A nanobody against a CdiA-type tRNA nuclease domain

A tryptophan sits in a loop just ahead of a helix, offering a broad aromatic surface to the starting nanobody. It belongs to the target, a tRNA nuclease CdiA C-terminal domain-containing protein from Coriobacteriia, possibly represented here by a single domain. All the structures and outcomes that follow come from modelling and remain untested by experiment.

Target: MLPMKKRIGKIIVPGDANVWPHEQKTAQALARAGFDVEFVKKSDEPYATSADALIDGKMWEMKSPTASSIKAVERNLKRARWQSGNIVFDSRRMKGVPDAAIERELRKWSSELGGVTHVLFVNRHGAVIDIK

Starting nanobody: QVQLVESGGGLVQAGGSLRLSCVVSGSVSREYALGWYRQAPGKQRELVAAIDSRDEIFYVDSVKGRFTISKDNAKKTVYLQMNSLKPEDTADYFCNLQQRDYYNTQVWGQGTQVTVSS

Numbering is sequential along each chain, rather than by an antibody scheme. At the outset, the binder's A33 lies against the target's W20 and P21, CDR2 covers the helix running through K25 and Q28, and CDR3 reaches the loops around N18 and Y47. All mutations are in the binder, and each design is made from and compared with the parent sequence, the best one so far.

Design 1. With V28I in place, the binder is predicted to outperform the parent sequence. Neither valine nor isoleucine at this CDR1 position makes a lasting contact with the target, so the contacts do not explain the gain. V28I is carried forward.

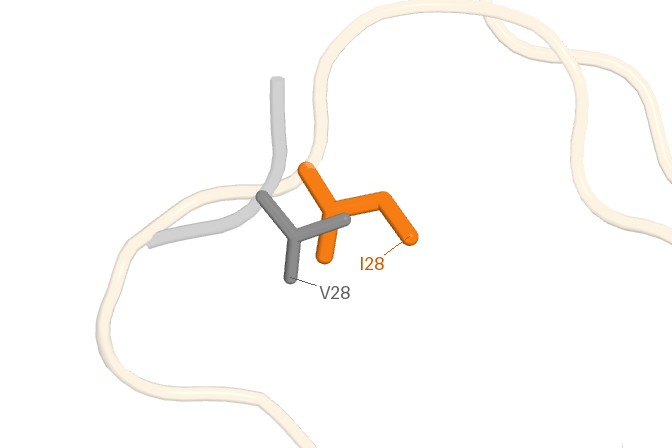
V28I, with no target residue near enough to draw; in the close-ups, old side chains are gray, new ones orange and target residues blue. Dashes in these pictures mark polar contacts in a single prediction; the text counts only contacts that most of the models share.

Design 2. The predicted affinity of the D52G variant comes out far behind the parent's. In CDR2, D52 rests against the target's W20 and P21, whereas glycine only grazes P21. The binder's E56 picks up contact with P21 but loses its salt bridge to the target's K25. Removing the side chain probably leaves a gap and loosens the loop.

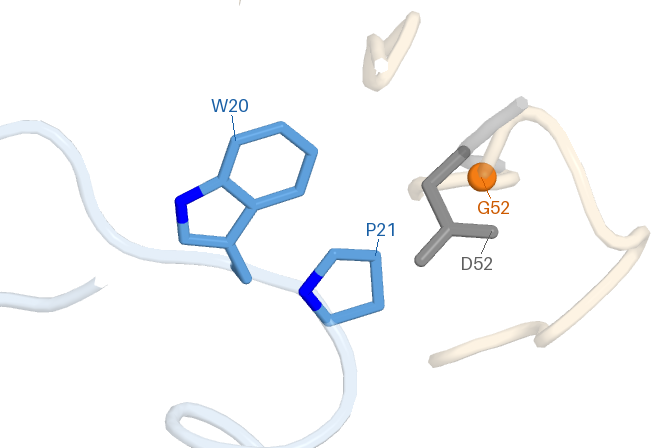
D52G beside target residues W20 and P21.

Design 3. Next is A33R+D101T+Q106R, and predicted affinity worsens sharply. The model finds no reliable docking arrangement. In the parent, A33 sits against the target's W20 and P21, while D101 and Q106 in CDR3 hydrogen-bond to the backbone of its Y47 and G15, respectively. Arginine may crowd position 33, but the mutations cannot be separated.

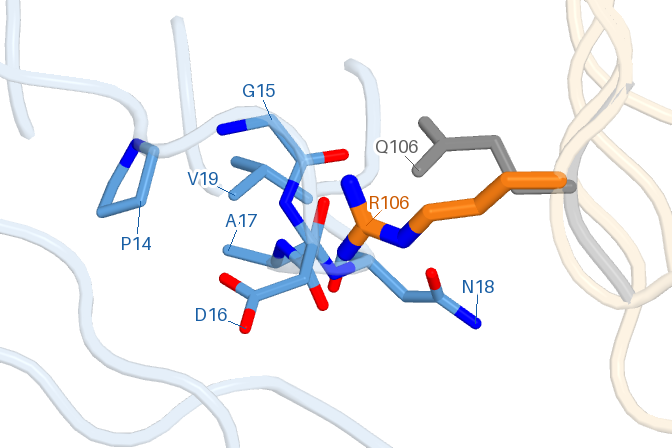
Q106R near target residues P14 to V19, with the variant overlaid on the parent's pose.

Design 4. When introduced into this binder, E31D+F58N is predicted to impair binding severely. No convincing complex emerges. E31 in CDR1 only brushes the target's W20, but F58 in CDR2 spreads across its P21, Q24, K25 and Q28. A small polar asparagine would cover that helix poorly, although E31D may also contribute.

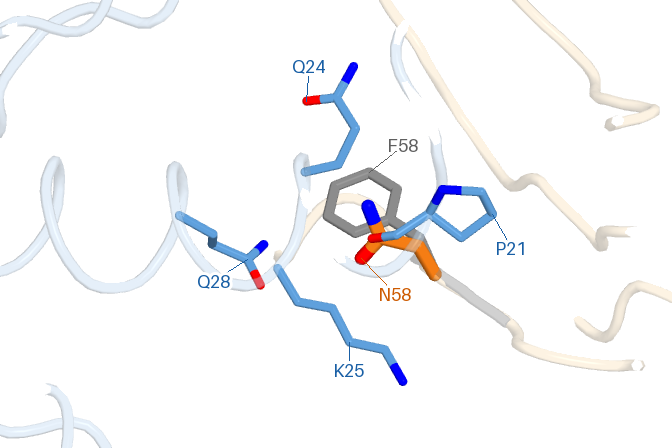
F58N against target residues P21, Q24, K25 and Q28, overlaid on the parent's pose.

Design 5. With A33P+Q99L+Y102R, predicted affinity falls steeply, and the binder cannot be placed reliably. The mutations alter the residue facing the target's W20 and P21, a CDR3 glutamine with no stable contact, and the tyrosine lying on the target's P46 and Y47. Proline could distort CDR1, but no single cause is established.

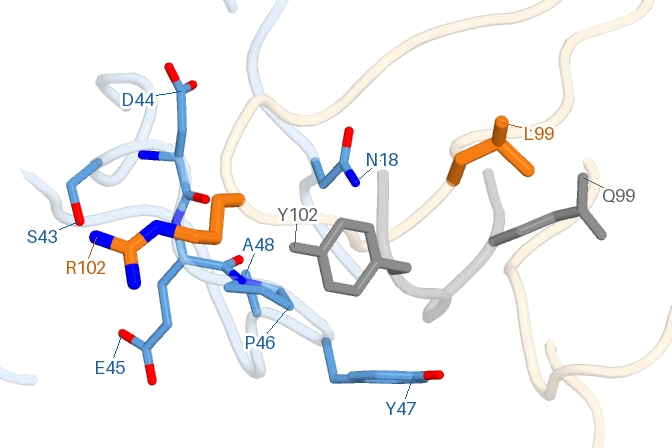
Y102R and Q99L near target residues N18 and S43 to A48, overlaid on the parent's pose.

Design 6. Carrying A33I+Q98R+Y102D, the binder is predicted to underperform the parent by a wide margin. It also docks differently. I33 leaves the target's W20 and P21 for R81, W82 and G115. R98 hydrogen-bonds to the backbone of those same residues, abandoning Q98's contacts with N18 and V19, and D102 holds nothing steadily. The new contacts apparently make a poor substitute for the original site.

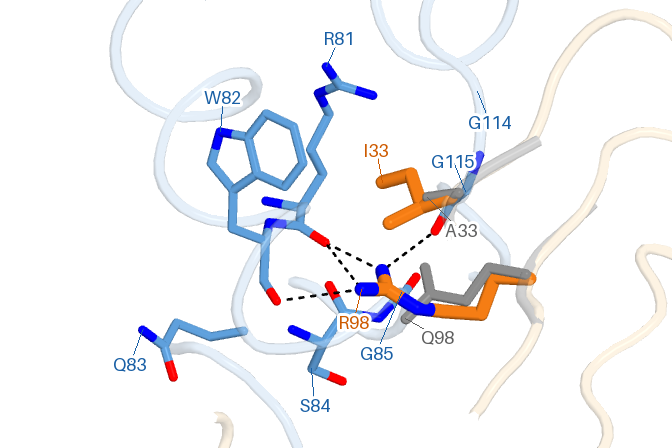
Q98R and A33I near target residues R81 to G85, G114 and G115, with the parent overlaid on the new pose.

Design 7. The modelled affinity of E31L+D52N+Y102L comes out well below the parent's, with no dependable pose. Asparagine keeps the size of D52 beside the target's W20 and P21 but removes its charge. The leucines replace another acid near W20 and the aromatic ring on P46 and Y47. Any of these could be responsible.

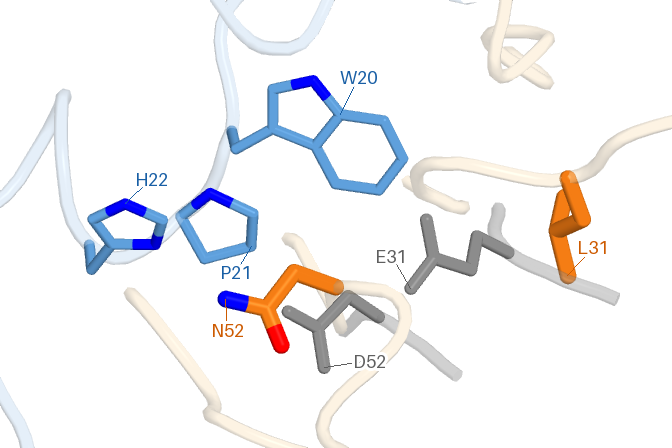
D52N and E31L near target residues W20, P21 and H22, overlaid on the parent's pose.

Design 8. For Y102R+Q106K, predicted affinity improves. R102 still lies against the target's Y47, though no longer P46. K106 keeps glutamine's hydrogen bond to the target's G15 backbone and adds one to A17, plausibly because lysine's amine suits exposed carbonyls. Neither mutation is isolated, but the result suggests that Y102R alone does not account for design 5. Both are carried forward.

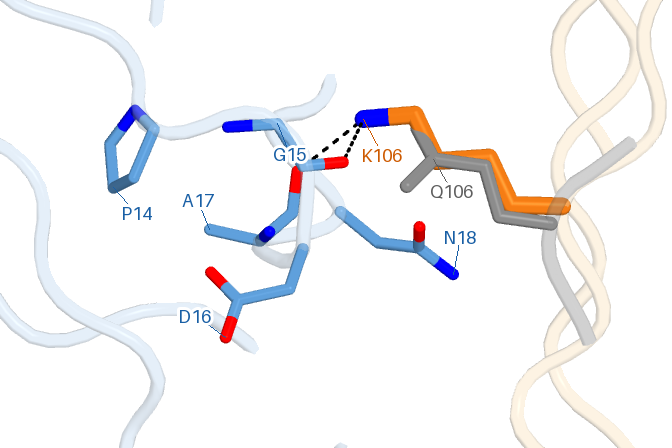
Q106K beside target residues P14 to N18.

Design 9. Introducing F58Y+Q98N+R102L is predicted to weaken binding greatly. Y58 covers the same helix residues as phenylalanine, and N98 keeps glutamine's contacts with the target's N18 and V19. L102 shifts from the target's Y47 to P46, while the binder's A33 loses P21 and its D52 gains W20. These modest differences do not readily explain so large a drop.

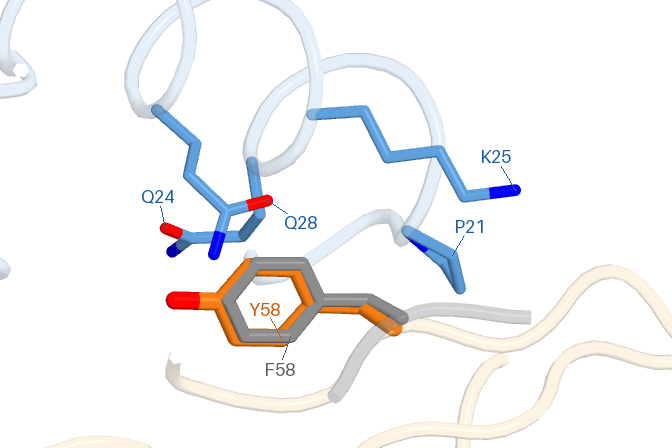
F58Y against target residues P21, Q24, K25 and Q28.

Design 10. With R30S, predicted affinity stays about where it was. This CDR1 position has no persistent target contact as either arginine or serine, which fits its tolerance of the change. The parent sequence is retained.

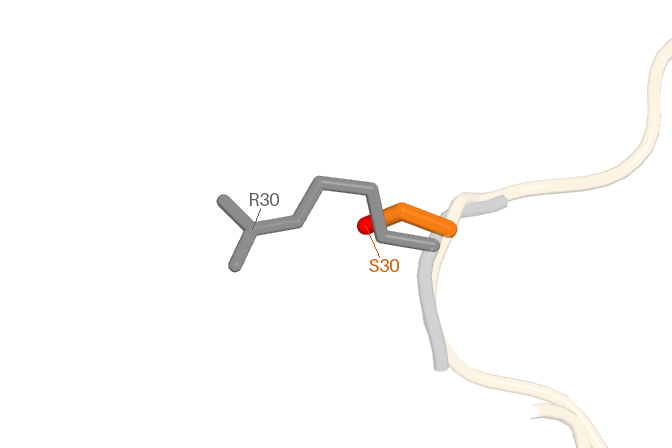
R30S, with no target residue near enough to draw.

Design 11. With Y32L+Q99K+R100S in place, the binder is expected to fall far short of the parent, and no credible pose is found. Y32 and Q99 make only glancing contacts around the target's W20. R100 in CDR3, however, lies against its W20, Y47 and T49 and hydrogen-bonds to the Y47 backbone. Serine is too short to span these loops, making it a plausible but unproven culprit.

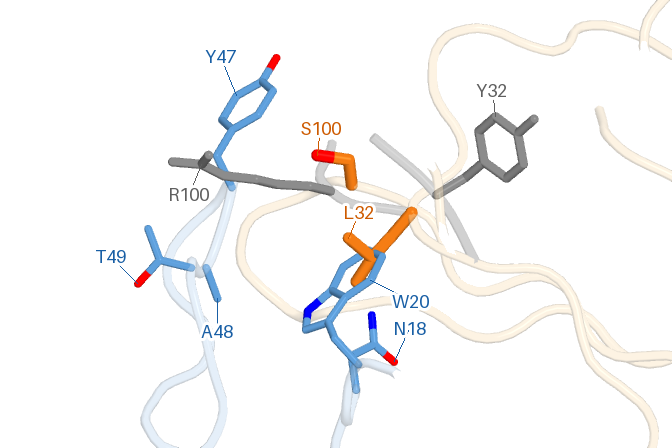
R100S and Y32L near target residues N18, W20 and Y47 to T49, overlaid on the parent's pose.

Design 12. The computed affinity of the E56R variant trails the parent's by a long way. Its docking is uncertain. E56 in CDR2 forms a salt bridge with the target's K25, and the target's R93 is nearby. Arginine brings positive charge into this already positive patch, so repulsion is a likely explanation.

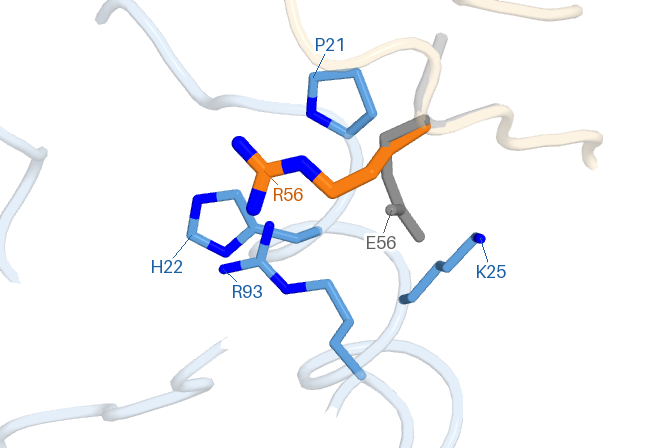
E56R near target residues P21, H22, K25 and R93, overlaid on the parent's pose.

Design 13. Next comes E56D, and predicted affinity is roughly maintained. The shorter acid forms its salt bridge with the target's R93 instead of K25. Taken with design 12, this suggests that negative charge matters more here than the particular partner. The parent keeps E56.

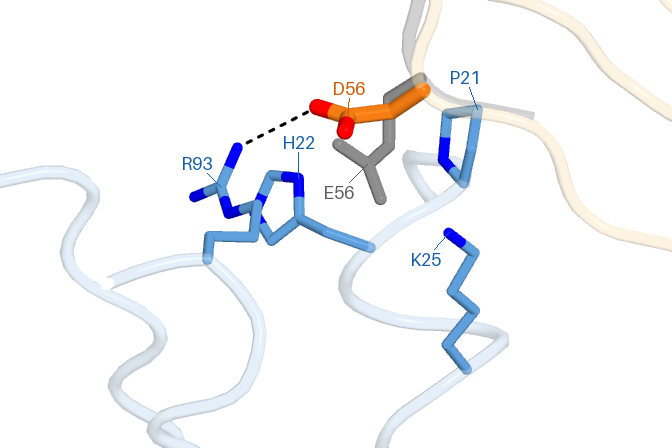
E56D near target residues P21, H22, K25 and R93.

Design 14. When introduced alone, E31Y is predicted to impair binding heavily, leaving no trustworthy pose. E31 makes only light contact with the target's W20, so the contacts do not explain this sensitivity. The result does mean that the position 31 mutations in designs 4 and 7 cannot be assumed harmless.

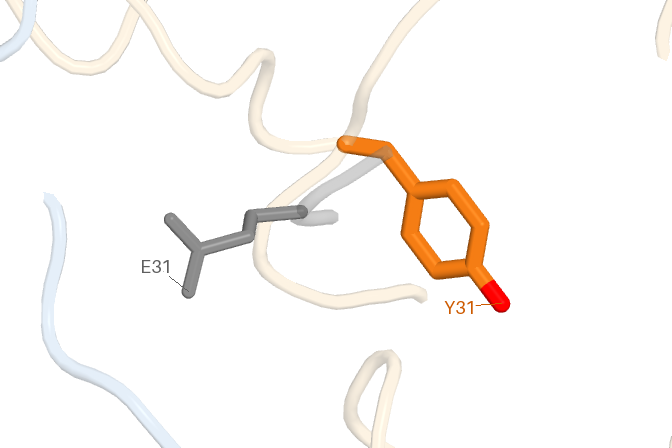
E31Y overlaid on the parent's pose, with no target residue near enough to draw.

Design 15. With A33M+N104M, modelled affinity drops substantially. M33 still meets the target's W20 and P21. M104 in CDR3 lies against the target's N18, A48 and T49 and gains a backbone bond to N18, but loses asparagine's hydrogen bonds to the backbone of E45, Y47 and A48. The backbone pairing with Y47 passes from the binder's D101 to R102. Lost polar anchoring may be the cost, though A33M could contribute.

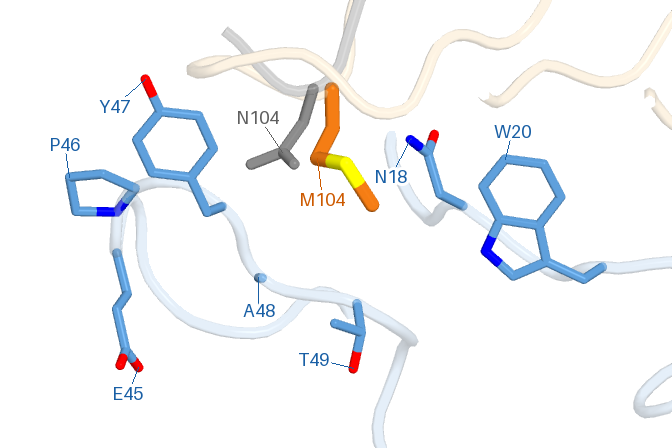
N104M among target residues N18, W20 and E45 to T49.

Design 16. Bearing Q98R+K106Q, the binder is predicted to do much worse than the parent, and its placement is unreliable. The mutations replace the side chains bonded to the target's backbone at V19, G15 and A17. Earlier parents dock with Q106, and R98 also appears in the displaced design 6, so suspicion leans toward arginine fitting poorly beside the target's N18.

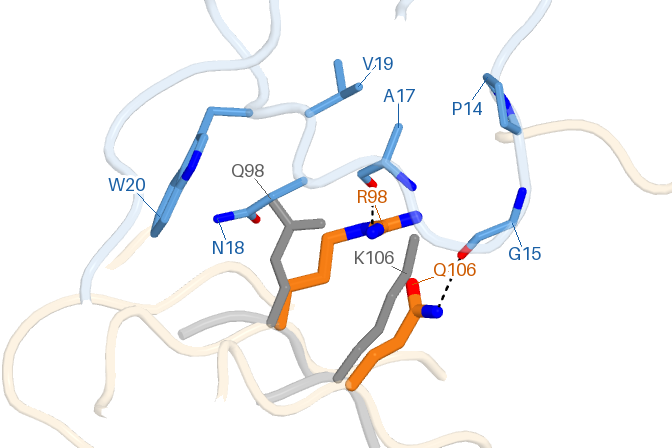
Q98R and K106Q near target residues P14, G15 and A17 to W20.

Design 17. The predicted affinity of Y32A+Q98G+R102H comes out behind the parent's. A32, like the tyrosine, just skims the target's W20, and H102 contacts its P46 as well as Y47. G98 loses the hydrogen bond to the target's V19 and only grazes N18 and W20. The binder's T105 gains a backbone bond to N18, while its A33 loses P21. Thinner packing may explain the decline.

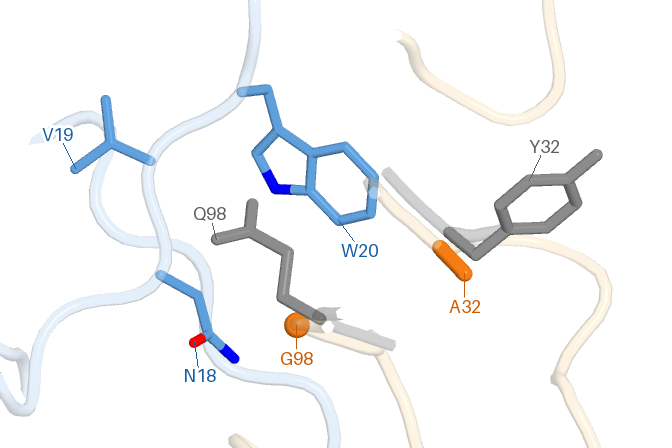
Q98G and Y32A near target residues N18, V19 and W20.

Design 18. For Q98I+Q99M+Y103S, predicted affinity improves. I98 gives up the hydrogen bond to the target's V19 but nestles against both N18 and W20, where a branched hydrophobic side chain should suit the indole ring. M99 remains peripheral, and position 103 has no lasting contact before or after. The binder's T105 gains a backbone bond to N18, and its K106 now rests against that residue too. I98 is an appealing explanation, but it is not isolated. All three mutations are kept.

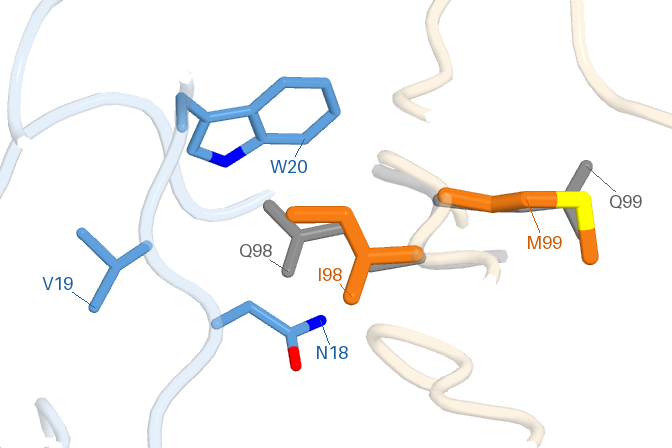
Q98I and Q99M near target residues N18, V19 and W20.

Design 18 is the best overall. It carries V28I+Q98I+Q99M+Y102R+Y103S+Q106K, has a confidently modelled interface, and is predicted to bind far better than the starting nanobody.

Final nanobody: QVQLVESGGGLVQAGGSLRLSCVVSGSISREYALGWYRQAPGKQRELVAAIDSRDEIFYVDSVKGRFTISKDNAKKTVYLQMNSLKPEDTADYFCNLIMRDRSNTKVWGQGTQVTVSS

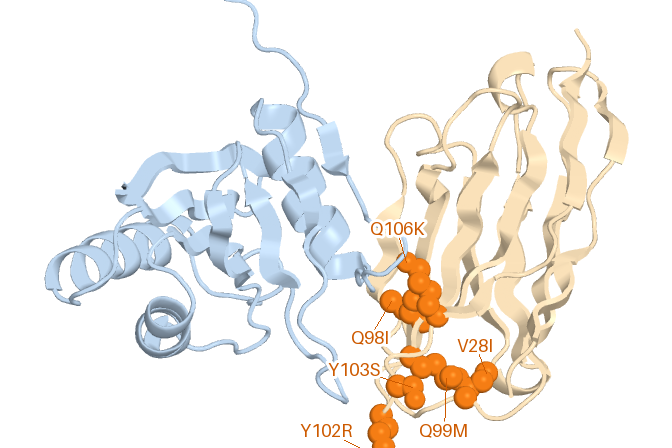
The final complex, with the target pale blue, the binder pale orange and side chains that differ from the start shown as orange spheres.

The predictions favor a binder that surrounds the target's W20 and P21 with A33, D52 and the long side chain of R100, plus a hydrophobic residue such as I98. Along the target's helix, they favor the aromatic F58, an acid at binder position 56 to meet K25 or R93, and retaining D61, which pairs with R32. At the target's loops, they favor hydrogen-bond donors facing the backbone: N104 for E45, Y47 and A48, and K106 for G15 and A17, with R102 lying against Y47.

The clearest changes to avoid, each predicted to be costly on its own, are glycine at binder position 52, arginine at 56 and tyrosine at 31. Enlarging A33, shrinking F58 or R100, replacing N104 and placing arginine at 98 also look unfavorable, although that evidence comes only from combined mutations.